# Designing a minibinder for a Lachnospiraceae flavodoxin domain-containing protein

The target was a flavodoxin domain-containing protein from Lachnospiraceae.

Target sequence: MRVMVVYESGTGFTRQYAEWIGEDLNCPVKPVKEVSARMAGEYDLIIYGGWVMGNMIMGLGRMKKMNPKRLVVFAVGASPEDEKTGEEIQSANQTGDLPFYYLEGGLRYKRLGFIQKMLLRIVRKSLAKKENKTEREAEMVRLLASSFDHADRAKIRTLVQSVSGSAAS

Starting binder sequence: DPLLDELEGKGYSAKTLEKMLEELREFYAQFASSGAAFFSPEMRRAFAELAEILKKAIARAKDDEDDD

Predicted complex (target, then binder):
Amino acid sequence: MRVMVVYESGTGFTRQYAEWIGEDLNCPVKPVKEVSARMAGEYDLIIYGGWVMGNMIMGLGRMKKMNPKRLVVFAVGASPEDEKTGEEIQSANQTGDLPFYYLEGGLRYKRLGFIQKMLLRIVRKSLAKKENKTEREAEMVRLLASSFDHADRAKIRTLVQSVSGSAAS
Amino acid sequence: DPLLDELEGKGYSAKTLEKMLEELREFYAQFASSGAAFFSPEMRRAFAELAEILKKAIARAKDDEDDD
């Protein structure tokens, strides 16, 4: 089975996870901008990963348009991992029956583009003003205050085992 | 508006601000083309707010550039 990992990364967290997956599966890793529909068609499985903003997985639409034979999706985001985070992302991206994994990454403000910084500032301000914040919203206000790194190689274990069938954790 | 004040204080040209608005629109298009049934309400409002701020900054920058 020929496998390729394809990714779109903002500040490097998604690339880091993509590289770890590619190492464990001994398969090519490429940014989505370097992949054509013809190239995607050469593989039996594409593992696509994108960073998340506003529940949207960046680049997933472009990857879907390439019509890969089989697609596994992972999303890398700043939000803490919980059932609700994964459900919201899956719904927003209409992943359906595609295998899906949420991986917690982080936030690197110095590496964000200007537009992304401004958007996050507006979002944080809006959440901070909210009177009856949920625990998740309150945590998000704190996390968005500064840069952090919650990436962890162990978090890819389930994905890698699912694809390889017998890999030890 | 503190963000508008900050942008104007930076002294960006109208051309630079128009580029920023184009980048914002391209970024938003990724949301739309991904077929998302639902955006985060906070993010949707943030896109709208930033777009309006940039449009205001562009209009003011063009007025300043047209003054002789």
């Amino acid at each position: 089975m020929r496998v390729m990992v394809v990714y779109e990364s903002g500040t490097g967290f998604t690339r880091q996870y993509a590289e770890w997956i590619g190492e464990d599966l001994n398969c090519p890793v490429k940014p989505v901008k370097e992949v054509s529909a013809r190239m995607a068609g050469e593989y039996d499985l594409i593992i696509y990963g994108g960073w998340v903003m506003g529940n949207m997985i960046m680049g997933l639409g472009r990857m879907k348009k390439m019509n890969p034979k089989r697609l596994v999706v992972f999303a890398v985001g700043a939000s803490p991992e919980d059932e609700k985070t994964g459900e919201e992302i899956q719904s927003a991206n209409q992943t359906g029956d595609l295998p899906f994994y949420y991986l917690e990454g982080g936030l690197r403000y110095k590496r964000l583009g200007f537009i992304q910084k401004m958007l996050l500032r507006i979002v944080r301000k809006s959440l901070a003003k909210k009177e009856n914040k949920t625990e998740r919203e309150a945590e998000m206000v704190r996390l968005l205050a500064s840069s952090f790194d919650h990436a962890d190689r162990a978090k890819i274990r389930t994905l890698v085992q699912s694809v390889s069938g017998s890999a030890a954790s | 508006d503190p963000l508008l004040d900050e942008l104007e204080g930076k002294g960006y040209s109208a051309k630079t601000l128009e580029k920023m608005l184009e980048e914002l629109r391209e970024f938003y298009a990724q949301f739309a083309s991904s077929g998302a049934a639902f955006f985060s309400p906070e993010m949707r409002r943030a896109f709208a707010e930033l777009a309006e701020i940039l449009k205001k900054a562009i209009a003011r920058a063009k007025d300043d550039e047209d003054d002789d």

All structures and outcomes here came from computational prediction rather than measurement, and real binding may differ.

## Helix 2 and the loops of the binder

Trial 1 made the binder mutations F27Y+E42F. F27, on helix 2, had packed against target W51, M53, Q116 and L119, while E42, on helix 4, had touched target L127 near the like charge of E137. With both in place, the target was predicted to be engaged about as well as by the parent sequence, which was retained. Y27 moved to target M58 and I115, and F42 lay against target S126, L127 and K130. Gains and losses may have cancelled.

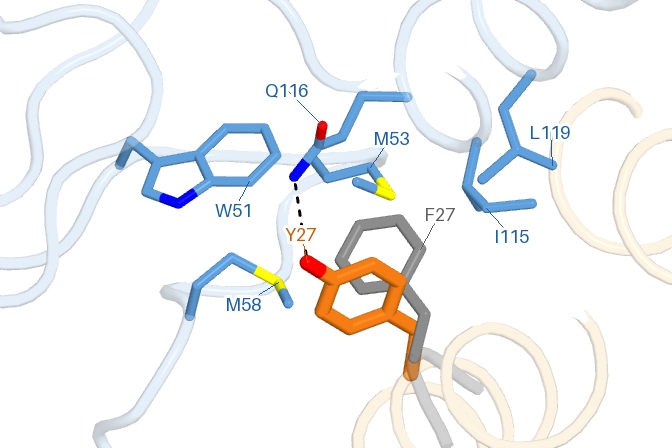
F27Y with target W51, M53, M58, I115, Q116 and L119, showing the old side chain in gray, the new one in orange and the target's residues in blue. Each close-up shows one of several predicted models, with close polar atoms joined by dashes; only those that persist from model to model count as bonds in the text.

Trial 2 tested S34W, at a loop serine that had only grazed target M56 and G61. The bottom line was poorer predicted binding, and the mutation was dropped. W34 reached target W51, M53 and M58, but the binder shifted, separating F27 from target M53 and F31 from target M56. The bulky ring probably displaced existing packing.

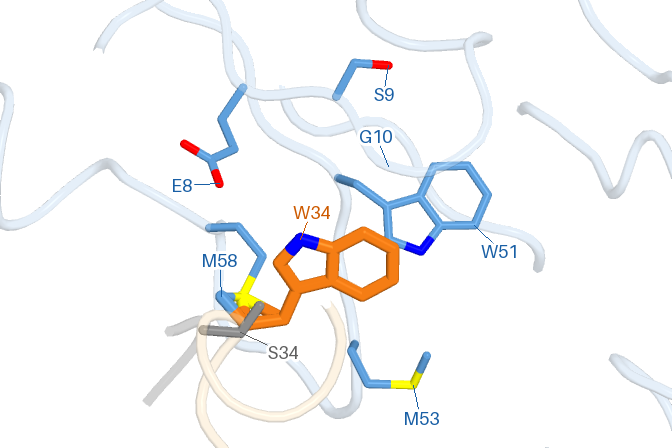
S34W near target W51, M53 and M58, with the old binder laid onto the new pose.

Trial 3 introduced S40N in the loop before helix 4, where serine had rested on target G54. Under this mutation, predicted affinity went up, and the variant became the parent sequence. N40 still touched G54, and a few contacts elsewhere loosened, so the contacts did not explain the gain. Asparagine may have suited the loop's backbone shape.

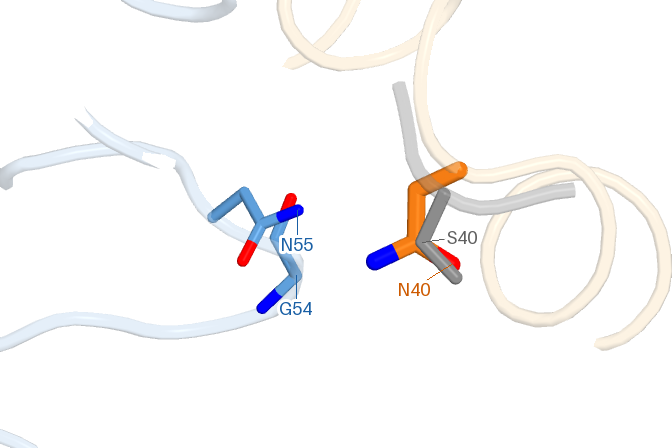
S40N beside target G54 and N55.

## Helices 1 and 2 and the start of helix 3

Trial 4 combined L7I+G35M. L7, on helix 1, had packed against target F114, and G35, on helix 3, had just brushed target A92. The variant showed much poorer predicted binding and was discarded. I7 added target M118 and M35 found target M140, but the pose moved and F27 lost target M53 and M58. Branching at position 7 or bulk in place of glycine could have been responsible.

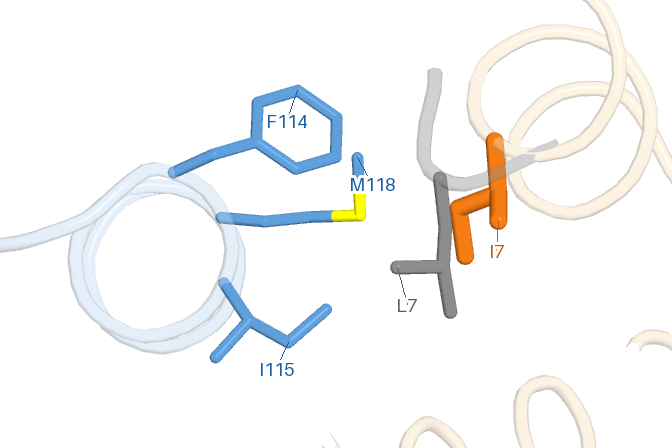
L7I with target F114, I115 and M118.

Trial 5 paired L3F+F27L. L3, on helix 1, had contacted target R121 and I122, and F27 had spanned target M53, M56, M58 and L119. This pair was predicted to bind more tightly and became the new parent sequence. F3 extended to target K125, while L27 kept only target M53, which binder F31 and F47 now also touched. The smaller leucine may have let those rings settle onto the methionine, although neither mutation was tested alone.

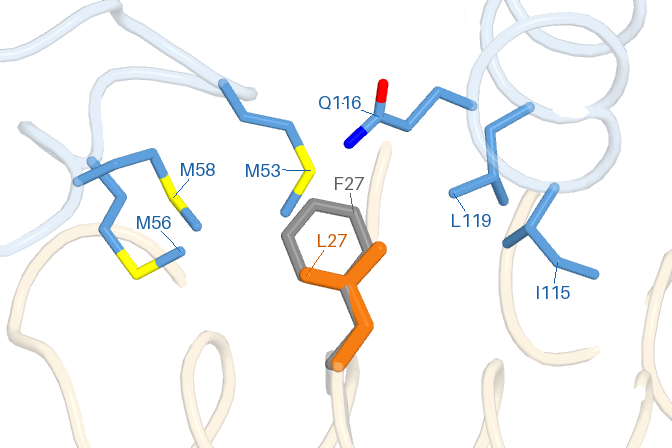
F27L with target M53, M56, M58 and L119.

Trial 6 tried F31W on helix 2, where phenylalanine had covered target M53, G54 and M56. With W31, the target was modelled as engaged about equally well, so the parent sequence stood. Tryptophan kept both methionines and hydrogen-bonded to the backbone of target G54, and binder N40 formed a hydrogen bond to target N55. Such bonds replace ones to water, which may have limited their net benefit.

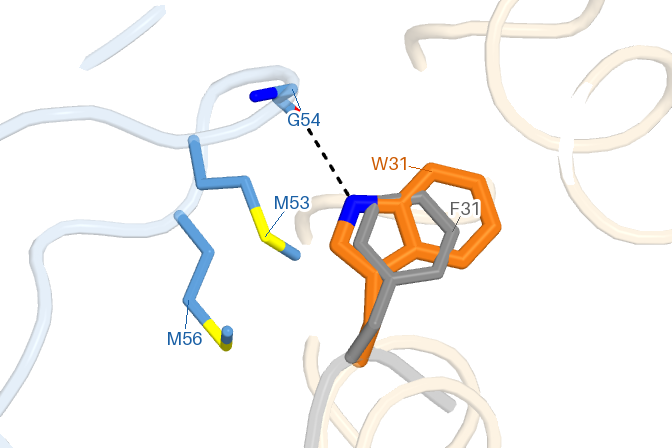
F31W with target M53, G54 and M56.

Trial 7 made L24F, at a helix 2 leucine that had sat against target I115 and L119. Predicted binding was far poorer, and the mutation was rejected. No reliable pose emerged, so new contacts could not be assigned. The rigid ring was plausibly too large for the space between the helices.

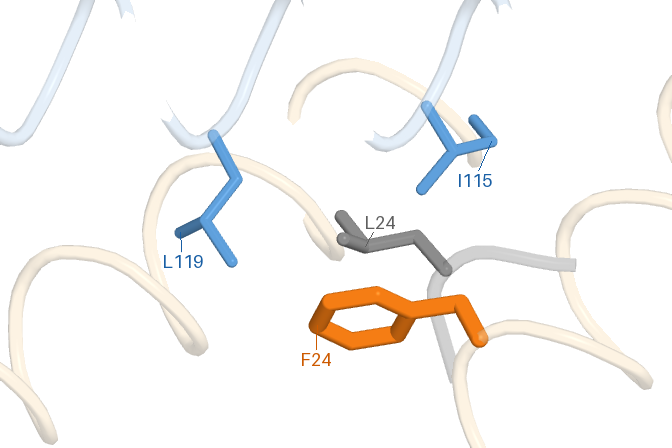
L24F with target I115 and L119.

## Helix 4 and its neighbours on helix 2

Trial 8 tested F47S on helix 4, where the ring had bridged target M53 and L119. Under F47S, computed affinity went down, and the parent sequence was kept. Serine scarcely reached L119, and binder Q30 and A36 lost target M56. A small polar side chain probably left a gap in this hydrophobic patch.

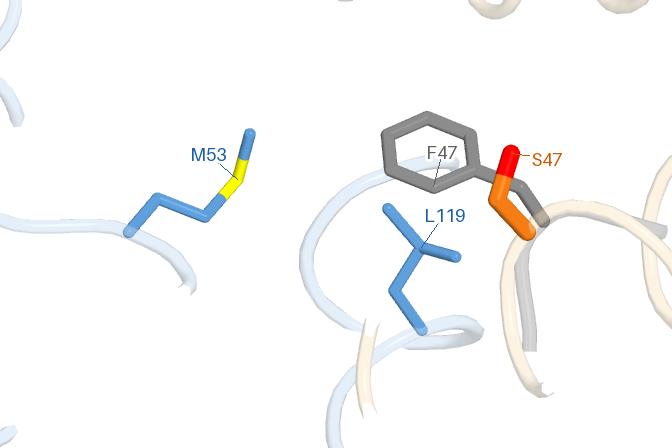
F47S with target M53 and L119.

Trial 9 combined E42D+F47L, replacing the glutamate that had touched target L127 and the same bridging phenylalanine. This variant showed poorer predicted binding and was set aside. D42 only skimmed target V123 and L127, while L47 held target L119 but not M53. Both side chains may have been too short, and their effects could not be separated.

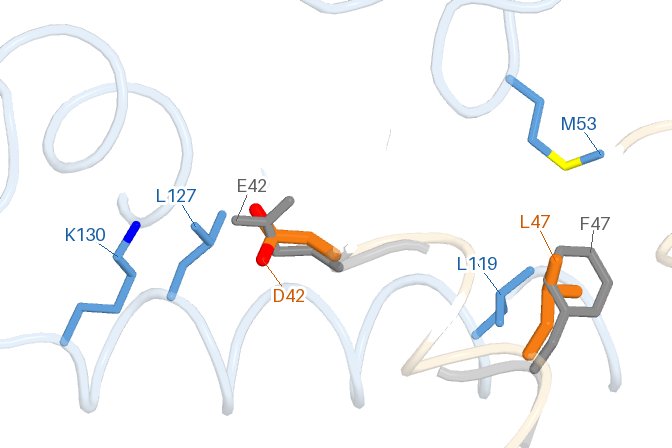
E42D+F47L with target M53, L119, L127 and K130.

Trial 10 made M20K+F31W on helix 2. M20 had leaned on target F114, and F31 on target M53, G54 and M56. The pair was predicted to be tighter than the parent sequence and replaced it. K20 still packed on F114, presumably through its hydrocarbon stem. The W31 and N40 hydrogen bonds of trial 6 returned, and binder E42 gained one to target S126. Since F31W alone had been neutral, the gain appeared to need M20K, either by itself or together with the tryptophan.

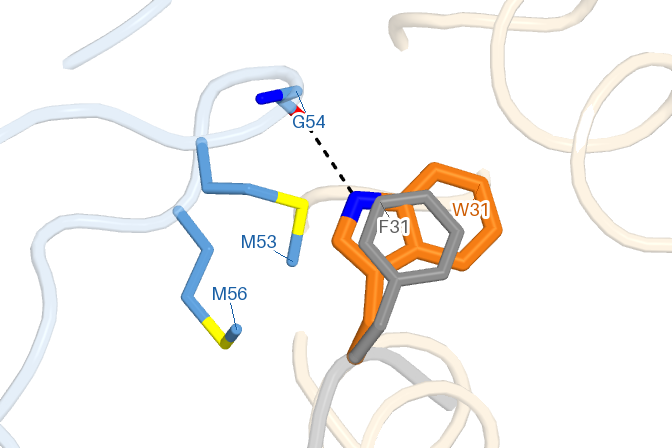
F31W with target M53, G54 and M56.

Trial 11 tried L27F+F47W. Both old residues had touched target M53, and F47 had also touched target L119. With the larger rings in place, the target was predicted to be engaged less well, and neither was kept. F27 reached target M53 and M58, but W47 retained only L119, and binder W31 lost M53. Crowding around that methionine was a likely cause.

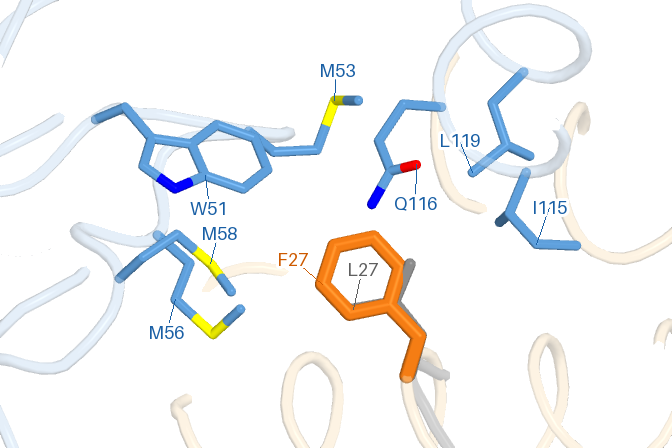
L27F with target M53, M56, M58 and L119.

## Helix 3 and the residues around it

Trial 12 introduced S34E+A37D. S34 had by now come to rest on target M56, whereas A37, on helix 3, had no stable target contact. The result was poorer predicted binding, so the parent sequence remained. E34 still touched M56 and D37 found no partner, while binder Q30, A36 and F39 lost target M56, N55 and S91, respectively. The added negative charges may have unsettled this segment.

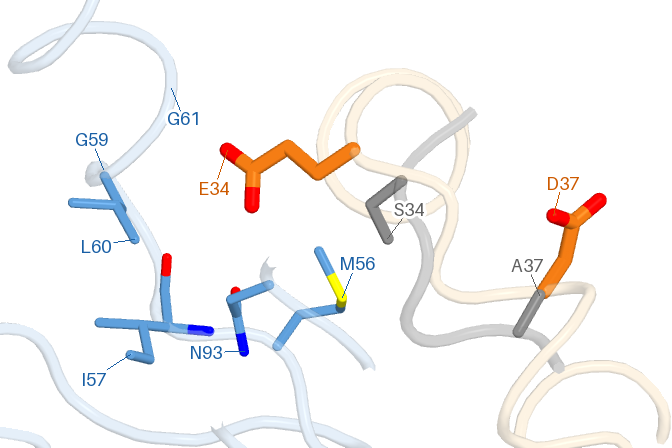
S34E+A37D near target M56, G61 and N93.

Trial 13 paired P2E+S34E. P2, on helix 1, had been in marginal contact with target K125, and S34 had touched target M56. Under these mutations, predicted affinity fell, and they were dropped. E2 formed a salt bridge with K125, but E34 left M56, and binder Q30 and A36 again lost target M56 and N55. The repeated pattern cast suspicion on S34E, though it was never tested alone.

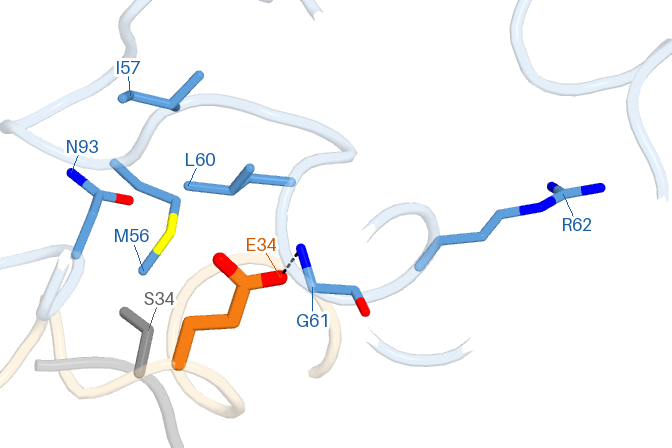
S34E near target M56, G61 and N93.

Trial 14 combined S34F+L50V. S34 had lain against target M56, and L50, on helix 4, against target M118, L119 and I122. The variant showed much poorer modelled binding and was discarded. The binder changed pose, placing F34 among target A78, L107, L143 and F148, while V50 lost target I122 and L27 lost target M53. As in trial 2, an aromatic residue at position 34 may have pulled the binder out of place, though the shorter valine could also have contributed.

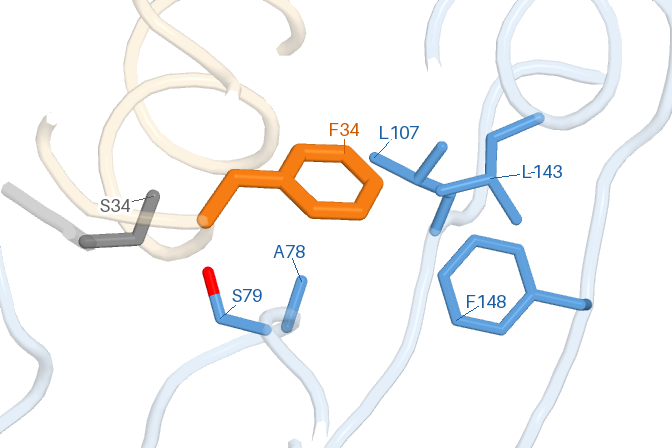
S34F with target A78, S79, L107, L143 and F148, the old binder laid onto the new pose.

Trial 15 made F39N+E42F. F39, on helix 3, had packed against target S91 and A92, and E42 had hydrogen-bonded to target S126 and touched L127. The pair was predicted to be about indistinguishable from the parent sequence, which stayed. N39 made no lasting contact, while F42 covered target S126, L127 and K130. New packing and removal of the charge near target E137 may have offset the lost hydrogen bonding.

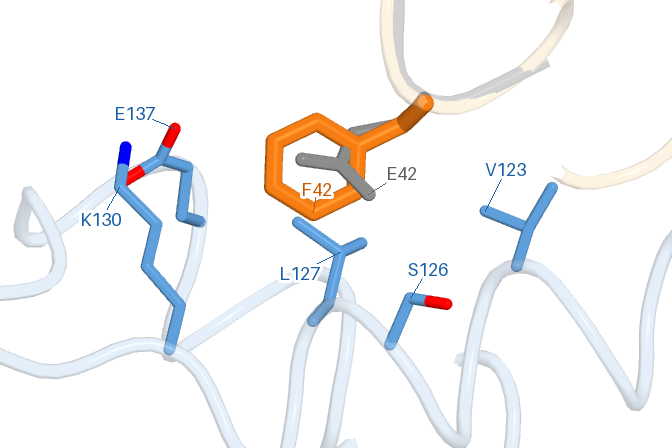
E42F with target S126, L127, K130 and E137.

Trial 16 tested Q30Y+G35F. Q30, on helix 2, had touched target M56, and G35 had lightly met target A92. With these in place, the target was predicted to be engaged far less well, and the variant was rejected. Y30 added target M58 and a hydrogen bond to the backbone of target G59, and F35 reached target Q94. However, the hydrogen bonds from binder N40 and E42 disappeared. Together with trial 4, this suggested that position 35 had little tolerance for bulk, although both trials included a second mutation.

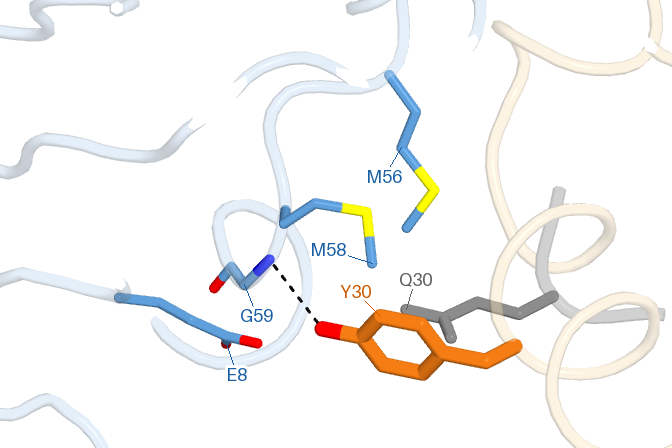
Q30Y with target E8, M56, M58 and G59.

## Side chains of helices 2 and 3

Trial 17 made Q30R at the glutamine that had packed on target M56. Predicted binding was essentially unaffected, and the parent sequence was retained. Arginine only brushed target E8, M56, M58 and G59, without forming a salt bridge. The glutamine's contact had probably contributed little.

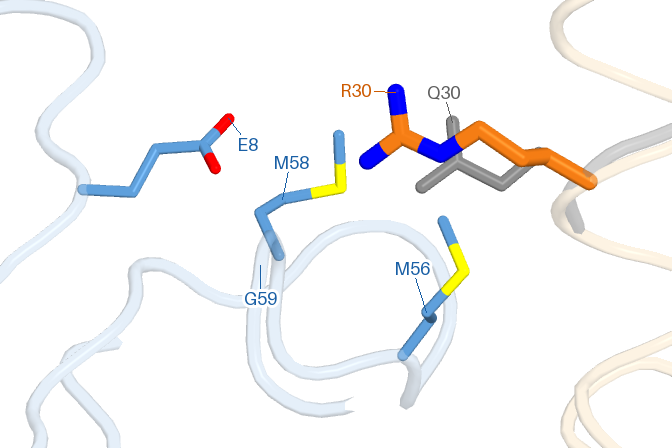
Q30R with target E8, M56, M58 and G59.

Trial 18 tested F39N alone, removing the ring that had lain on target S91 and A92. Under this mutation, computed affinity held steady, so the parent sequence stood. N39 again had no regular partner, but binder A36 formed a backbone hydrogen bond with target A92, and N40 switched its hydrogen bond from target N55 to the G54 backbone. The ring appeared dispensable, perhaps because its neighbours could adjust.

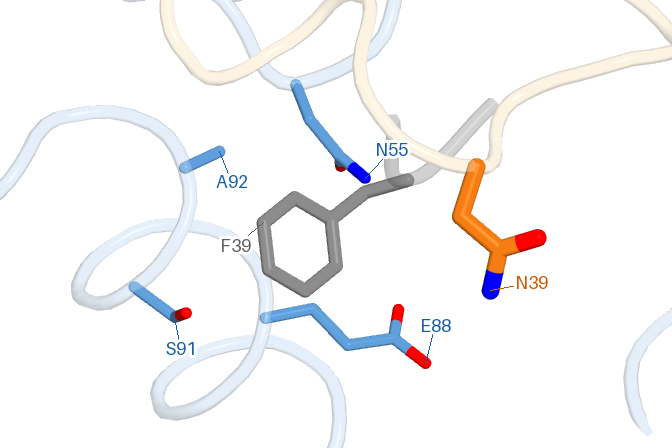
F39N with target N55, E88, S91 and A92.

Trial 19 tried L24T at the leucine that had contacted target I115 and L119. The variant showed roughly unchanged predicted binding and was not adopted. T24 hardly touched I115, but binder L50 now packed on that residue, possibly compensating. Compared with trial 7, this suggested that the position tolerated a smaller side chain much better than a larger one.

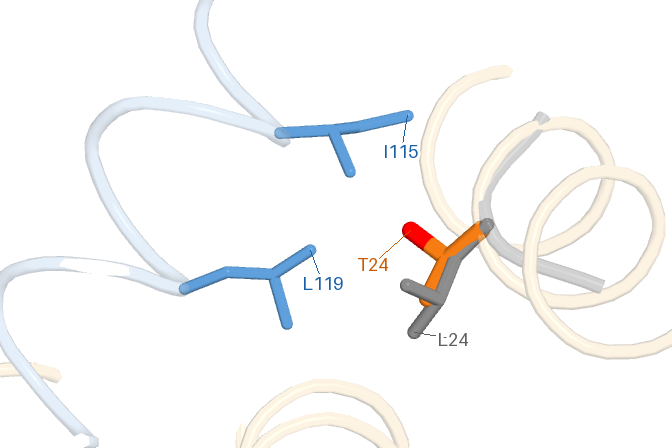
L24T with target I115 and L119.

## The interface as a whole

The best design came from trial 10 and carried L3F+M20K+F27L+F31W+S40N. It was predicted to bind far better than the starting design, with a confidently modelled interface.

Final binder sequence: DPFLDELEGKGYSAKTLEKKLEELRELYAQWASSGAAFFNPEMRRAFAELAEILKKAIARAKDDEDDD

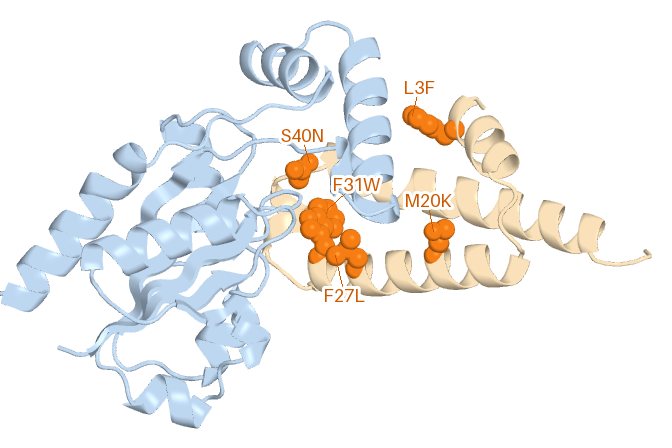
The whole final complex, with the target in pale blue, the binder in pale orange and the side chains that differ from the start as orange spheres.

The predictions favored hydrophobic coverage of two neighbouring target surfaces. Along the target helix from F114 to L127, binder F3, L7, L24, A46 and L50 supplied nonpolar packing, K20 lay against target F114, and E6 formed a salt bridge with target R121. At the target loop from M53 to M56, the favored arrangement was leucine at binder position 27, an aromatic residue at 31 and asparagine at 40, with W31 and N40 providing hydrogen bonds. Binder M43 and F47 linked the two surfaces. Phenylalanine seemed the best fit at 47, since every replacement lost target M53 and came in a variant with weaker predicted binding.

The predictions allowed arginine at binder position 30, asparagine at 39, threonine at 24 and, in paired mutations, phenylalanine at 42. They argued against phenylalanine at 24 and tryptophan at 34. With less certainty, because the mutations came in pairs, they also disfavored other bulky or acidic residues at 34, large residues at 35 and further crowding around target M53. Overall, they favored keeping S34 and G35 small and preserving the existing pose over reaching for additional contacts.